# Fitting a minibinder to the sugar kinase YdjH

On the putative sugar kinase YdjH from Planctomycetaceae, short stretches of strand, helix and loop form a patch with acidic side chains and exposed backbone. A 64-residue minibinder is modelled covering this surface.

Target sequence: MTEYRYDCLCVGIVVADHACTPITSLPAAGHLQMADRLQLSTGGCAANVAVDLAKLGLRVAIVGRVGDDVFGGFVSESLTAAGVETQYLMETPNTETSGTLIVNVAGEDRRFVHAFGANAVFDGTEVTDELLASAPILYLGGYLLMPGLTAEAVADLFRRAQAAGVKTVLDVAIAPAAELWERIAAVLPHTDLFFPNEDEARLMTGLENARDQAERFRSAGARTVVITRGETGTVLAGDGELIEGGVFPVSFVDGTGSGDAFDAGFVLGMLEGRSNAECLRLGSALGASCVRQIGATAGVFTRPELDAFLREHELPLD

Starting binder: MAFTQEEVDKNLLETKNGHRQRAFVRKLLEYYGVNPTGMSKEELDEAAEIFKELAKEGLIDVVD

Predicted structure:
């Protein structure tokens, strides 16, 4: 029996998010608009999944890059306080921490201004063989939003992980770019679990139907694919297995981080040796918990809250 | 307050996180009676290298 230092390595993008509370309109050029608050928080898929897993009581390390600026310090302190191991969160000299300005206008979808910052320097070499030996699961978040991280580098990383008995879990974040299919298809043969949402899957495959999207990724080599569809639920395609998951009804406040919470809940199921159907149940519950509050991780269940919720609720499955 | 060897190993010697390392170096400076307030990043990084050498020589006070 192998004893691991961590339950999961969360690898990939780390971001400092700076958001306003809802304003009535964008200011015209040269004008000032008041918001009730401006809020700084940690974001990025890898960081959010790491926090969510830590909230479940799991031992999690983050492998990523921050700048040598004040925002790098903020992100490092925030993740450490959340119980995430940050010794592998590399300071990148003479580089700013990745950042997003988030403008919330009442009655409109959010607007984003993003800078790659230190995430542009991430090239996959940050994940050493010693790190791969330290955990049974490697989660890579933000592939396609890290311009220095090539398809060849990810394919190599995932091959080395699988050769060491590590399960490879992939999530993407999509910048405007050409050749999305080619970049994803190169890595899927080495991917045990792939978590695109419906919009990402449409951009990568050109297909509208979630079952067709999942089959396309499976035929390209991914062992298990889960298409998340927000309020419509999920489609899971595995070896000889197709499951359509429903949703848990909750009061919706903020969708930020719900996909990351879903990923964390699914990973919890994997670590416990659960069936794909039960992993969907765990992921769906954690995702639902996330949308109940503002913020990417604030509403996400702790393990006792998750267990209590699941005793009282059933996930529709087909 | 003195530190464990594990804290020195993890936060000073092994970490690739400069933000974490500098925070620990501030604690080391305070422990040895040096006020770190106002020290630049470069000054803290220089102190880190000195403390790393002292740690490798067994010259940093540690507790069990």
């Amino acid at each position: 029996m192998t004893e691991y230092r961590y339950d999961c390595l969360c690898v990939g993008i780390v971001v400092a998010d700076h958001a306003c509370t809802p304003i009535t309109s964008l200011p015209a050029a040269g004008h000032l608009q008041m918001a009730d608050r401006l809020q700084l928080s940690t974001g990025g898929c890898a960081a959010n999944v790491a926090v969510d897993l830590a909230k479940l009581g799991l031992r999690v390390a983050i492998v990523g890059r921050v700048g040598d600026d004040v925002f790098g310090g903020f992100v490092s302190e925030s993740l450490t306080a959340a119980g995430v191991e940050t010794q592998y969160l590399m300071e990148t000299p003479n580089t700013e921490t990745s950042g997003t300005l988030i403008v919330n206008v009442a009655g409109e979808d959010r607007r984003f201004v993003h800078a790659f910052g230190a995430n542009a320097v991430f090239d996959g070499t940050e994940v050493t063989d010693e790190l791969l030996a330290s955990a049974p699961i490697l989660y890579l978040g933000g592939y396609l939003l890290m311009p220095g991280l090539t398809a060849e580098a990810v394919a190599d990383l995932f091959r080395r992980a699988q050769a060491a008995g590590v399960k490879t879990v992939l999530d993407v974040a999509i910048a405007p770019a050409a050749e999305l299919w080619e970049r994803i298809a190169a890595v899927l043969p080495h991917t045990d679990l792939f978590f695109p949402n419906e919009d990402e899957a449409r951009l990568m495959t050109g297909l509208e139907n979630a079952r067709d999207q999942a089959e396309r990724f499976r035929s390209a080599g991914a062992r298990t694919v889960v298409i998340t569809r927000g309020e419509t639920g999920t489609v899971l395609a595995g070896d000889g297995e197709l499951i359509e998951g429903g949703v848990f009804p909750v009061s919706f406040v903020d969708g930020t981080g719900s996909g990351d919470a879903f990923d964390a809940g699914f990973v919890l199921g994997m670590l416990e040796g659960r069936s794909n159907a039960e992993c969907l149940r765990l992921g769906s519950a954690l995702g639902a918990s996330c949308v109940r509050q503002i913020g990417a991780t604030a509403g996400v269940f702790t393990r006792p809250e998750l267990d209590a919720f699941l005793r009282e609720h059933e996930l529709p499955l087909d | 307050m003195a530190f464990t060897q594990e804290e020195v190993d993890k936060n000073l010697l092994e970490t690739k996180n400069g933000h974490r390392q500098r925070a620990f170096v501030r604690k080391l400076l305070e422990y040895y009676g040096v006020n770190p307030t106002g020290m630049s990043k470069e000054e803290l990084d220089e102190a880190a290298e000195i403390f790393k050498e002292l740690a490798k020589e067994g010259l940093i006070d540690v507790v069990d």

Below, residues numbered above 64 belong to the target, and the rest to the binder. Initially, the binder's loop from Thr15 to Asn17 lies along the target's Thr86 to Met90, while His19 rests against Gly72 and Gly73. Salt bridges join Lys10 and Arg20 to Glu85, Arg22 to Glu91, and Lys41 to Asp68.

Every structure and outcome here comes from computational prediction, with nothing measured at the bench.

## 1. Lys16, Asn35 and Val63

With proline in place of Lys16, aspartate in place of Asn35 and glutamate in place of Val63, the modelled interface improves. Of these loop positions, only 16 steadily touches the target: it stays against Met90, while its backbone hydrogen bond moves from Gln87 to Glu91. No single mutation can be credited, and all three pass into the current lead.

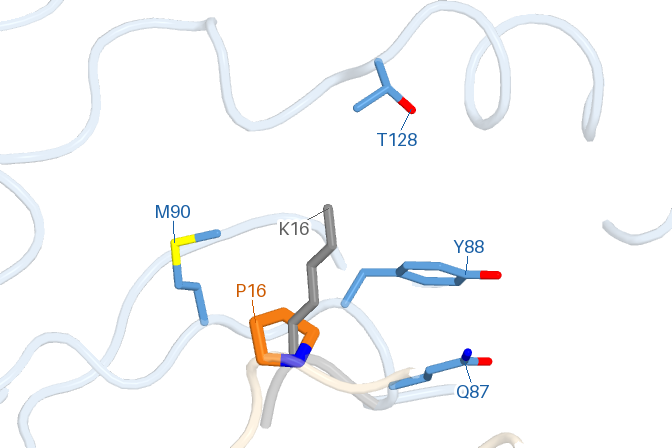
Proline (orange) in place of Lys16 (gray), with the target's Gln87, Tyr88 and Met90 in blue. Dashes in these pictures mark polar contacts in a single prediction; the discussion ignores those that don't recur across predictions.

## 2. Lys10, Glu14 and Asn17

Glutamine in place of Lys10, isoleucine in place of Glu14 and aspartate in place of Asn17 come out far behind in the prediction. The binder has no reliable placement. Removing Lys10's salt bridge could contribute, as could putting a negative charge where Asn17 hydrogen-bonds to Ser76 and the Thr86 backbone.

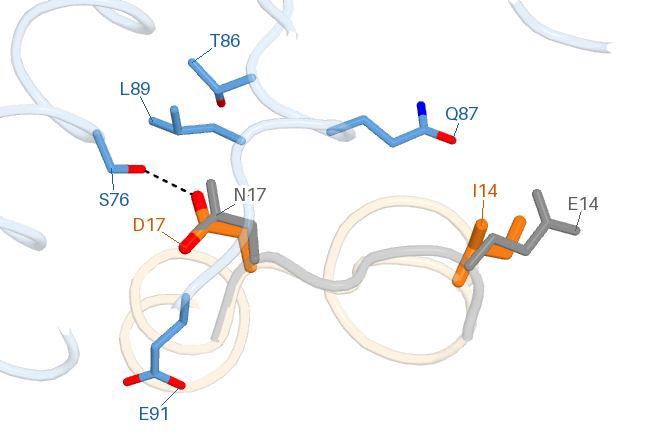
Aspartate at 17 and isoleucine at 14, with the target's Ser76, Thr86 and Gln87.

## 3. Pro16, Gly18 and Arg20

Arginine in place of Pro16, with alanine in place of both Gly18 and Arg20, is predicted to be harmless but no help. Position 20 loses its Glu85 salt bridge. New contacts may compensate: Arg16 reaches Tyr88 and the Glu126 backbone, and Ala18 leans on Glu91. The current lead stays.

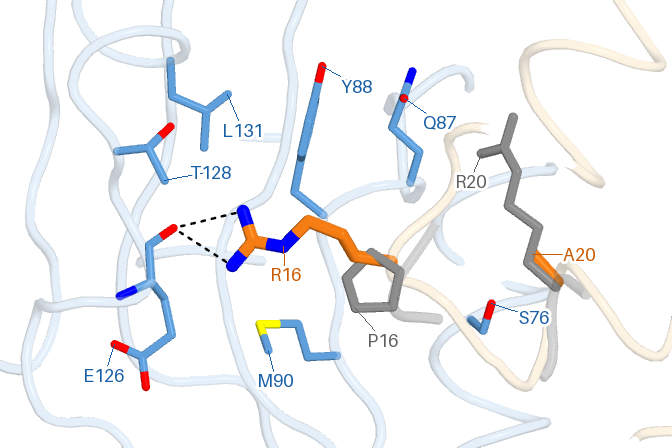
Arginine at 16 and alanine at 20, with the target's Ser76, Tyr88 and Glu126.

## 4. Glu14, Asn17 and Gly18

With leucine in place of Glu14, arginine in place of Asn17 and serine in place of Gly18, the modelled interface deteriorates sharply. No convincing docking emerges. Arginine may be too long for Asn17's niche beside Ser76 and Leu89, though either companion mutation could be responsible.

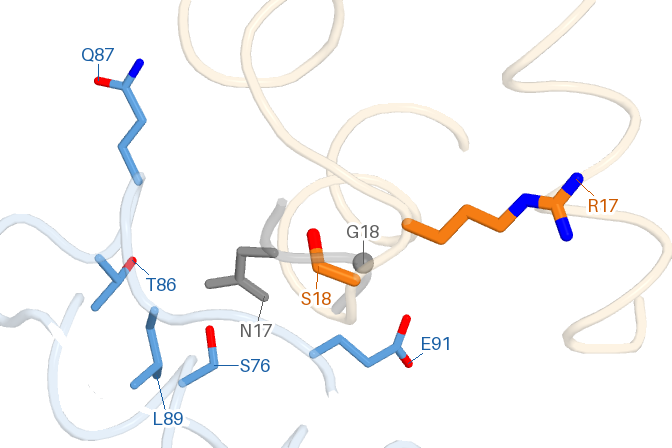
Arginine at 17 and serine at 18, overlaid on the earlier pose with the target's Ser76, Leu89 and Glu91.

## 5. Thr15 and Arg22

Leucine in place of Thr15 and histidine in place of Arg22 are together predicted to be very harmful. The binder's position becomes uncertain. Leucine lacks the hydroxyl that Thr15 offers the Gln87 backbone, and a short, mostly neutral histidine probably cannot maintain the salt bridge to Glu91.

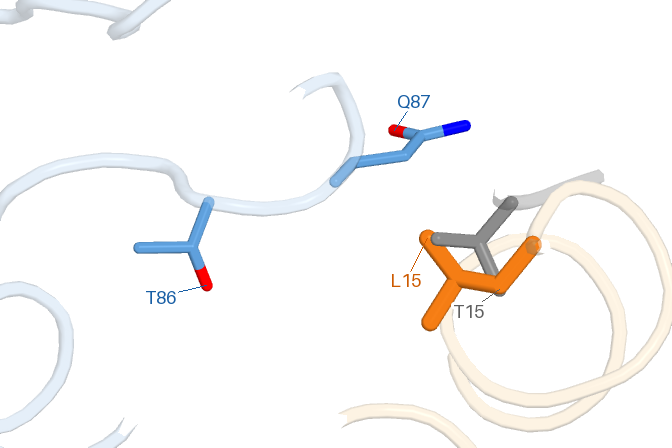
Leucine at 15, overlaid on the earlier pose beside the target's Thr86 and Gln87.

## 6. Glu14 and Arg22

A variant with aspartate in place of Glu14 and lysine in place of Arg22 comes out behind in the prediction. Both charges are preserved, as are position 14's backbone bond to Gln87 and position 22's salt bridge to Glu91. The contacts offer no clear explanation.

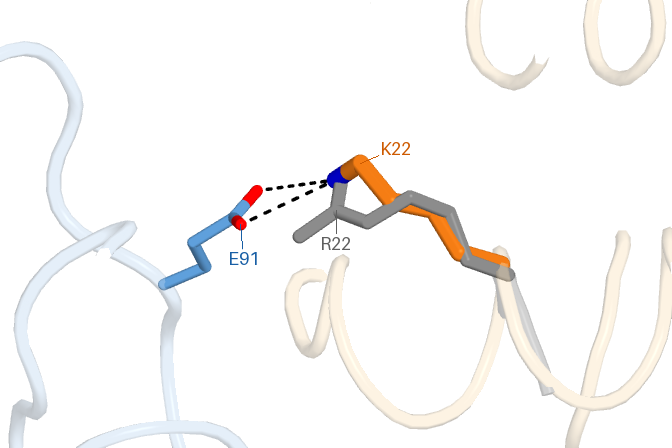
Lysine in place of Arg22, with the target's Glu91.

## 7. Arg20

Tyrosine in place of Arg20 is predicted to be strongly harmful. This second-helix position still lies against Thr86 and Gln87, but its Glu85 salt bridge becomes a hydrogen bond, and Glu14 lets go of Gln87. Since alanine is tolerated in variant 3, the rigid, bulky ring seems a likelier cause than the lost charge.

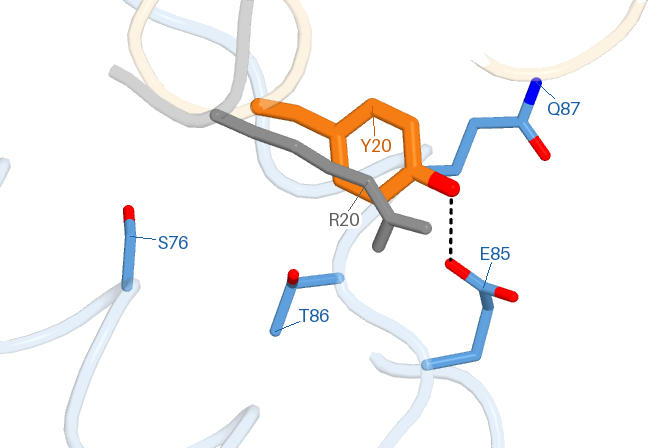
Tyrosine in place of Arg20, with the target's Glu85, Thr86 and Gln87.

## 8. Gly18

With serine in place of Gly18, the modelled interface deteriorates badly. Glycine, early in the second helix, only grazes Glu91, yet the variant cannot be placed with confidence. The contacts do not explain this, and the alanine in variant 3 argues against simple crowding.

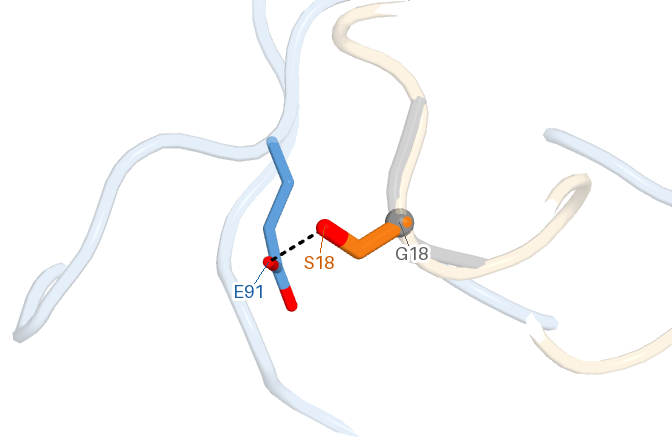
Serine in place of Gly18, with the target's Glu91.

## 9. Lys10, Pro16 and Asn17

Glutamate in place of Lys10, valine in place of Pro16 and glycine in place of Asn17 fall far behind in the prediction. No dependable arrangement appears. Plausibly, Glu10 repels Glu85 from its place on the first helix, while glycine gives up Asn17's side-chain hydrogen bonds.

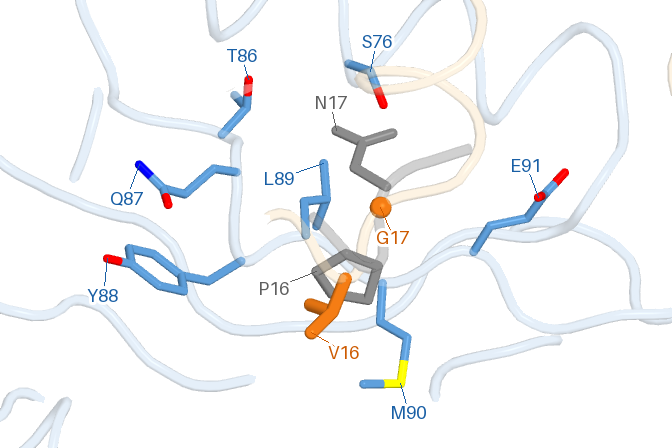
Glycine at 17 and valine at 16, with the target's Ser76, Thr86 and Met90.

## 10. Pro16, Gly18 and Lys41

Valine in place of Pro16, with arginine in place of both Gly18 and Lys41, is predicted to do major harm. In the current lead, these positions meet Met90, Glu91 and, from the third helix, Asp68. Arginine might seem suited to those acids, but the variant's docking is too uncertain to reveal a cause.

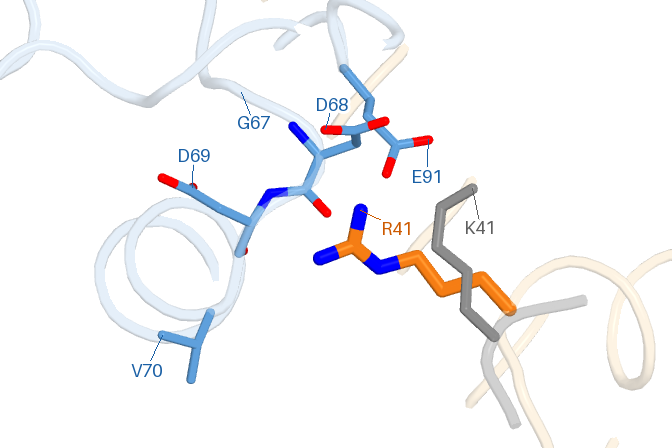
Arginine at 41, overlaid on the earlier pose near the target's Asp68 and Asp69.

## 11. His19, Arg20 and Lys41

With leucine in place of His19, histidine in place of Arg20 and asparagine in place of Lys41, the modelled interface deteriorates severely. The binder finds no settled position. One likely contributor is that leucine cannot reproduce His19's hydrogen bonds to the backbone of Gly67 and Gly73.

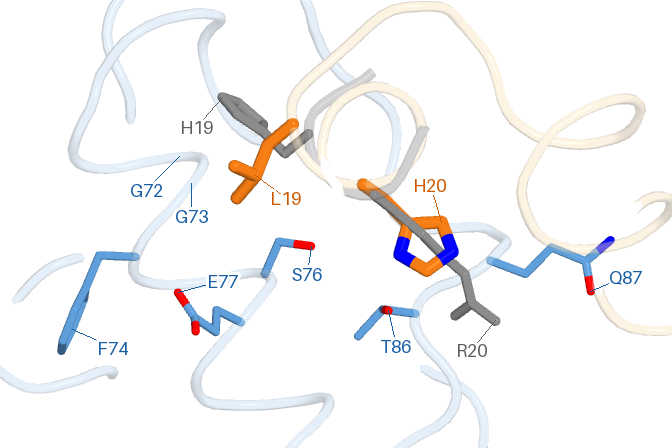
Leucine at 19 and histidine at 20, with the target's Gly72, Gly73 and Thr86.

## 12. Glu14 and Gly18

Lysine in place of Glu14 and leucine in place of Gly18 come out about level in the prediction, so neither is kept. Position 14 bonds to Gln87 through its own backbone, which may explain why reversing its charge is tolerated. Leu18 finds room against Glu91.

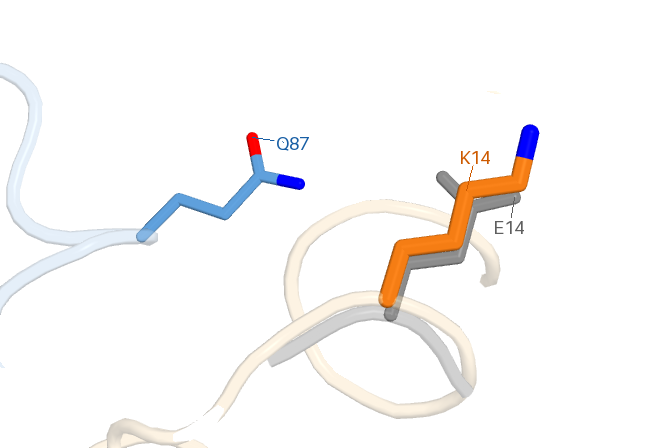
Lysine in place of Glu14, with the target's Gln87.

## 13. Leu13 and Arg20

Phenylalanine in place of Leu13 and glutamine in place of Arg20 come out ahead in the prediction, and this variant becomes the current lead. Neither residue at 13, in the first helix, holds a steady target contact. Gln20 trades the Glu85 salt bridge for a hydrogen bond, while Asn17 gains a bond to the Leu89 backbone and His19 meets Ser76. The smaller glutamine may let its neighbours settle, though its effect is not isolated.

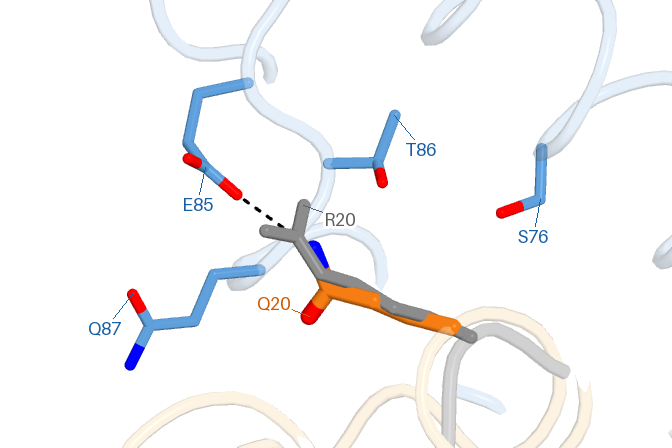
Glutamine in place of Arg20, with the target's Ser76, Glu85 and Gln87.

## 14. Pro16

Lysine in place of Pro16, restoring the starting residue, is predicted to be helpful and joins the current lead. Still against Met90, position 16 now pairs its backbone with Gln87 as well as Glu91. Lysine has the backbone NH that proline lacks, which probably permits the extra bond.

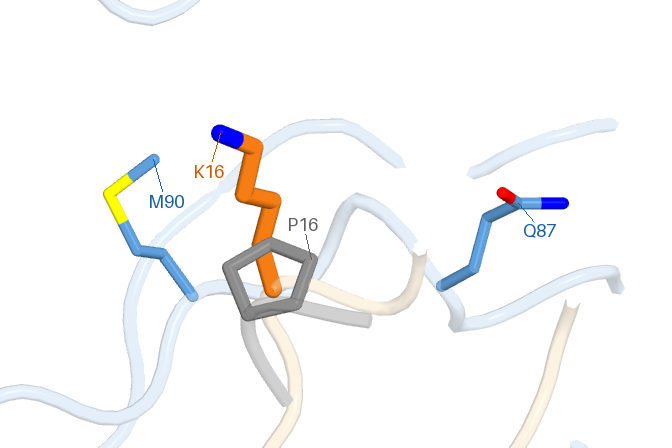
Lysine in place of Pro16, with the target's Gln87 and Met90.

## 15. Asn17 and Gln20

With serine in place of Asn17 and methionine in place of Gln20, the modelled interface deteriorates greatly. The shorter serine only brushes Ser76 and Thr86, where asparagine forms hydrogen bonds. Methionine stays against Gln87 but loses glutamine's bonds to Glu85 and Thr86. Dismantling this polar network probably explains the drop.

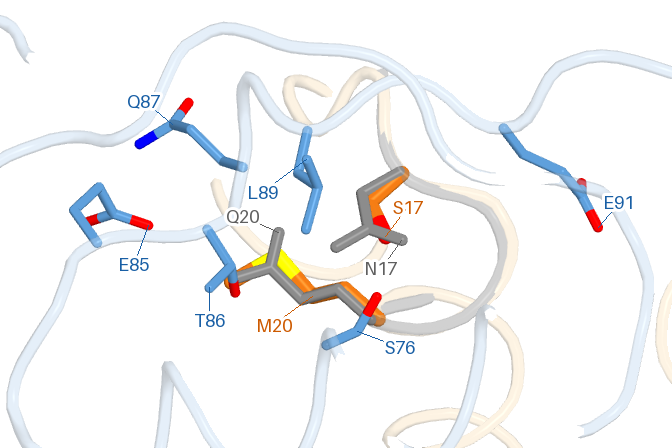
Serine at 17 and methionine at 20, with the target's Ser76, Glu85 and Thr86.

## 16. Lys16 and His19

Serine in place of Lys16 and arginine in place of His19 land far behind in the prediction. Arg19 adds a Glu91 salt bridge and swaps the bond to Gly73's backbone for one to Asp69's. Meanwhile, position 16 loses its backbone bond to Glu91, and Asn17 its bond to Ser76. The added charge apparently cannot offset the disturbed fit.

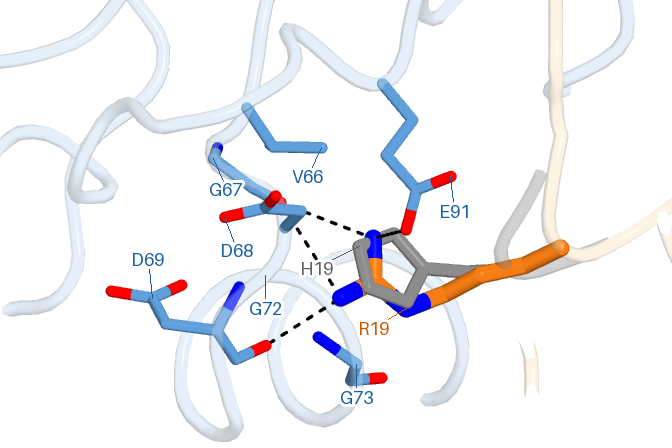
Arginine in place of His19, with the target's Gly67, Asp69, Gly73 and Glu91.

## What this surface wants

The best design is variant 14, whose confidently modelled interface is far ahead of the starting one. It differs from the start by Phe13, Gln20, Asp35 and Glu63.

Final binder: MAFTQEEVDKNLFETKNGHQQRAFVRKLLEYYGVDPTGMSKEELDEAAEIFKELAKEGLIDVED

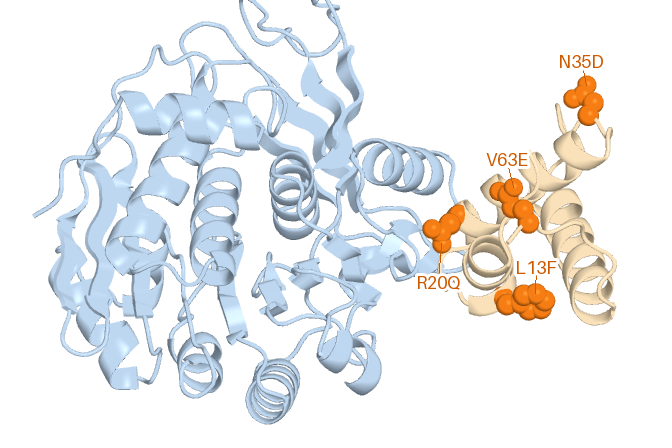
The final complex, with the target pale blue, the binder pale orange and the changed side chains as orange spheres.

The predictions favor a closely fitted polar core on the binder's loop and second helix. That means a residue at 16, such as lysine, whose backbone can pair with both Gln87 and Glu91; asparagine at 17 for Ser76 and Thr86; and histidine at 19 for the exposed glycine backbones. At 20, glutamine serves Glu85 and Thr86 without needing a charge.

Around this core, they favor keeping Lys10 opposite Glu85, Thr15 beside Gln87 and Arg22 opposite Glu91. The evidence for these, as for 17 and 19, comes only from combined mutations.

The clearest predicted liabilities are tyrosine at 20 and serine at 18, each very harmful alone. Every variant altering Asn17 or His19 also falls far behind, so even on this acidic patch, the predictions favor preserving their hydrogen bonds over trading them for positive charge.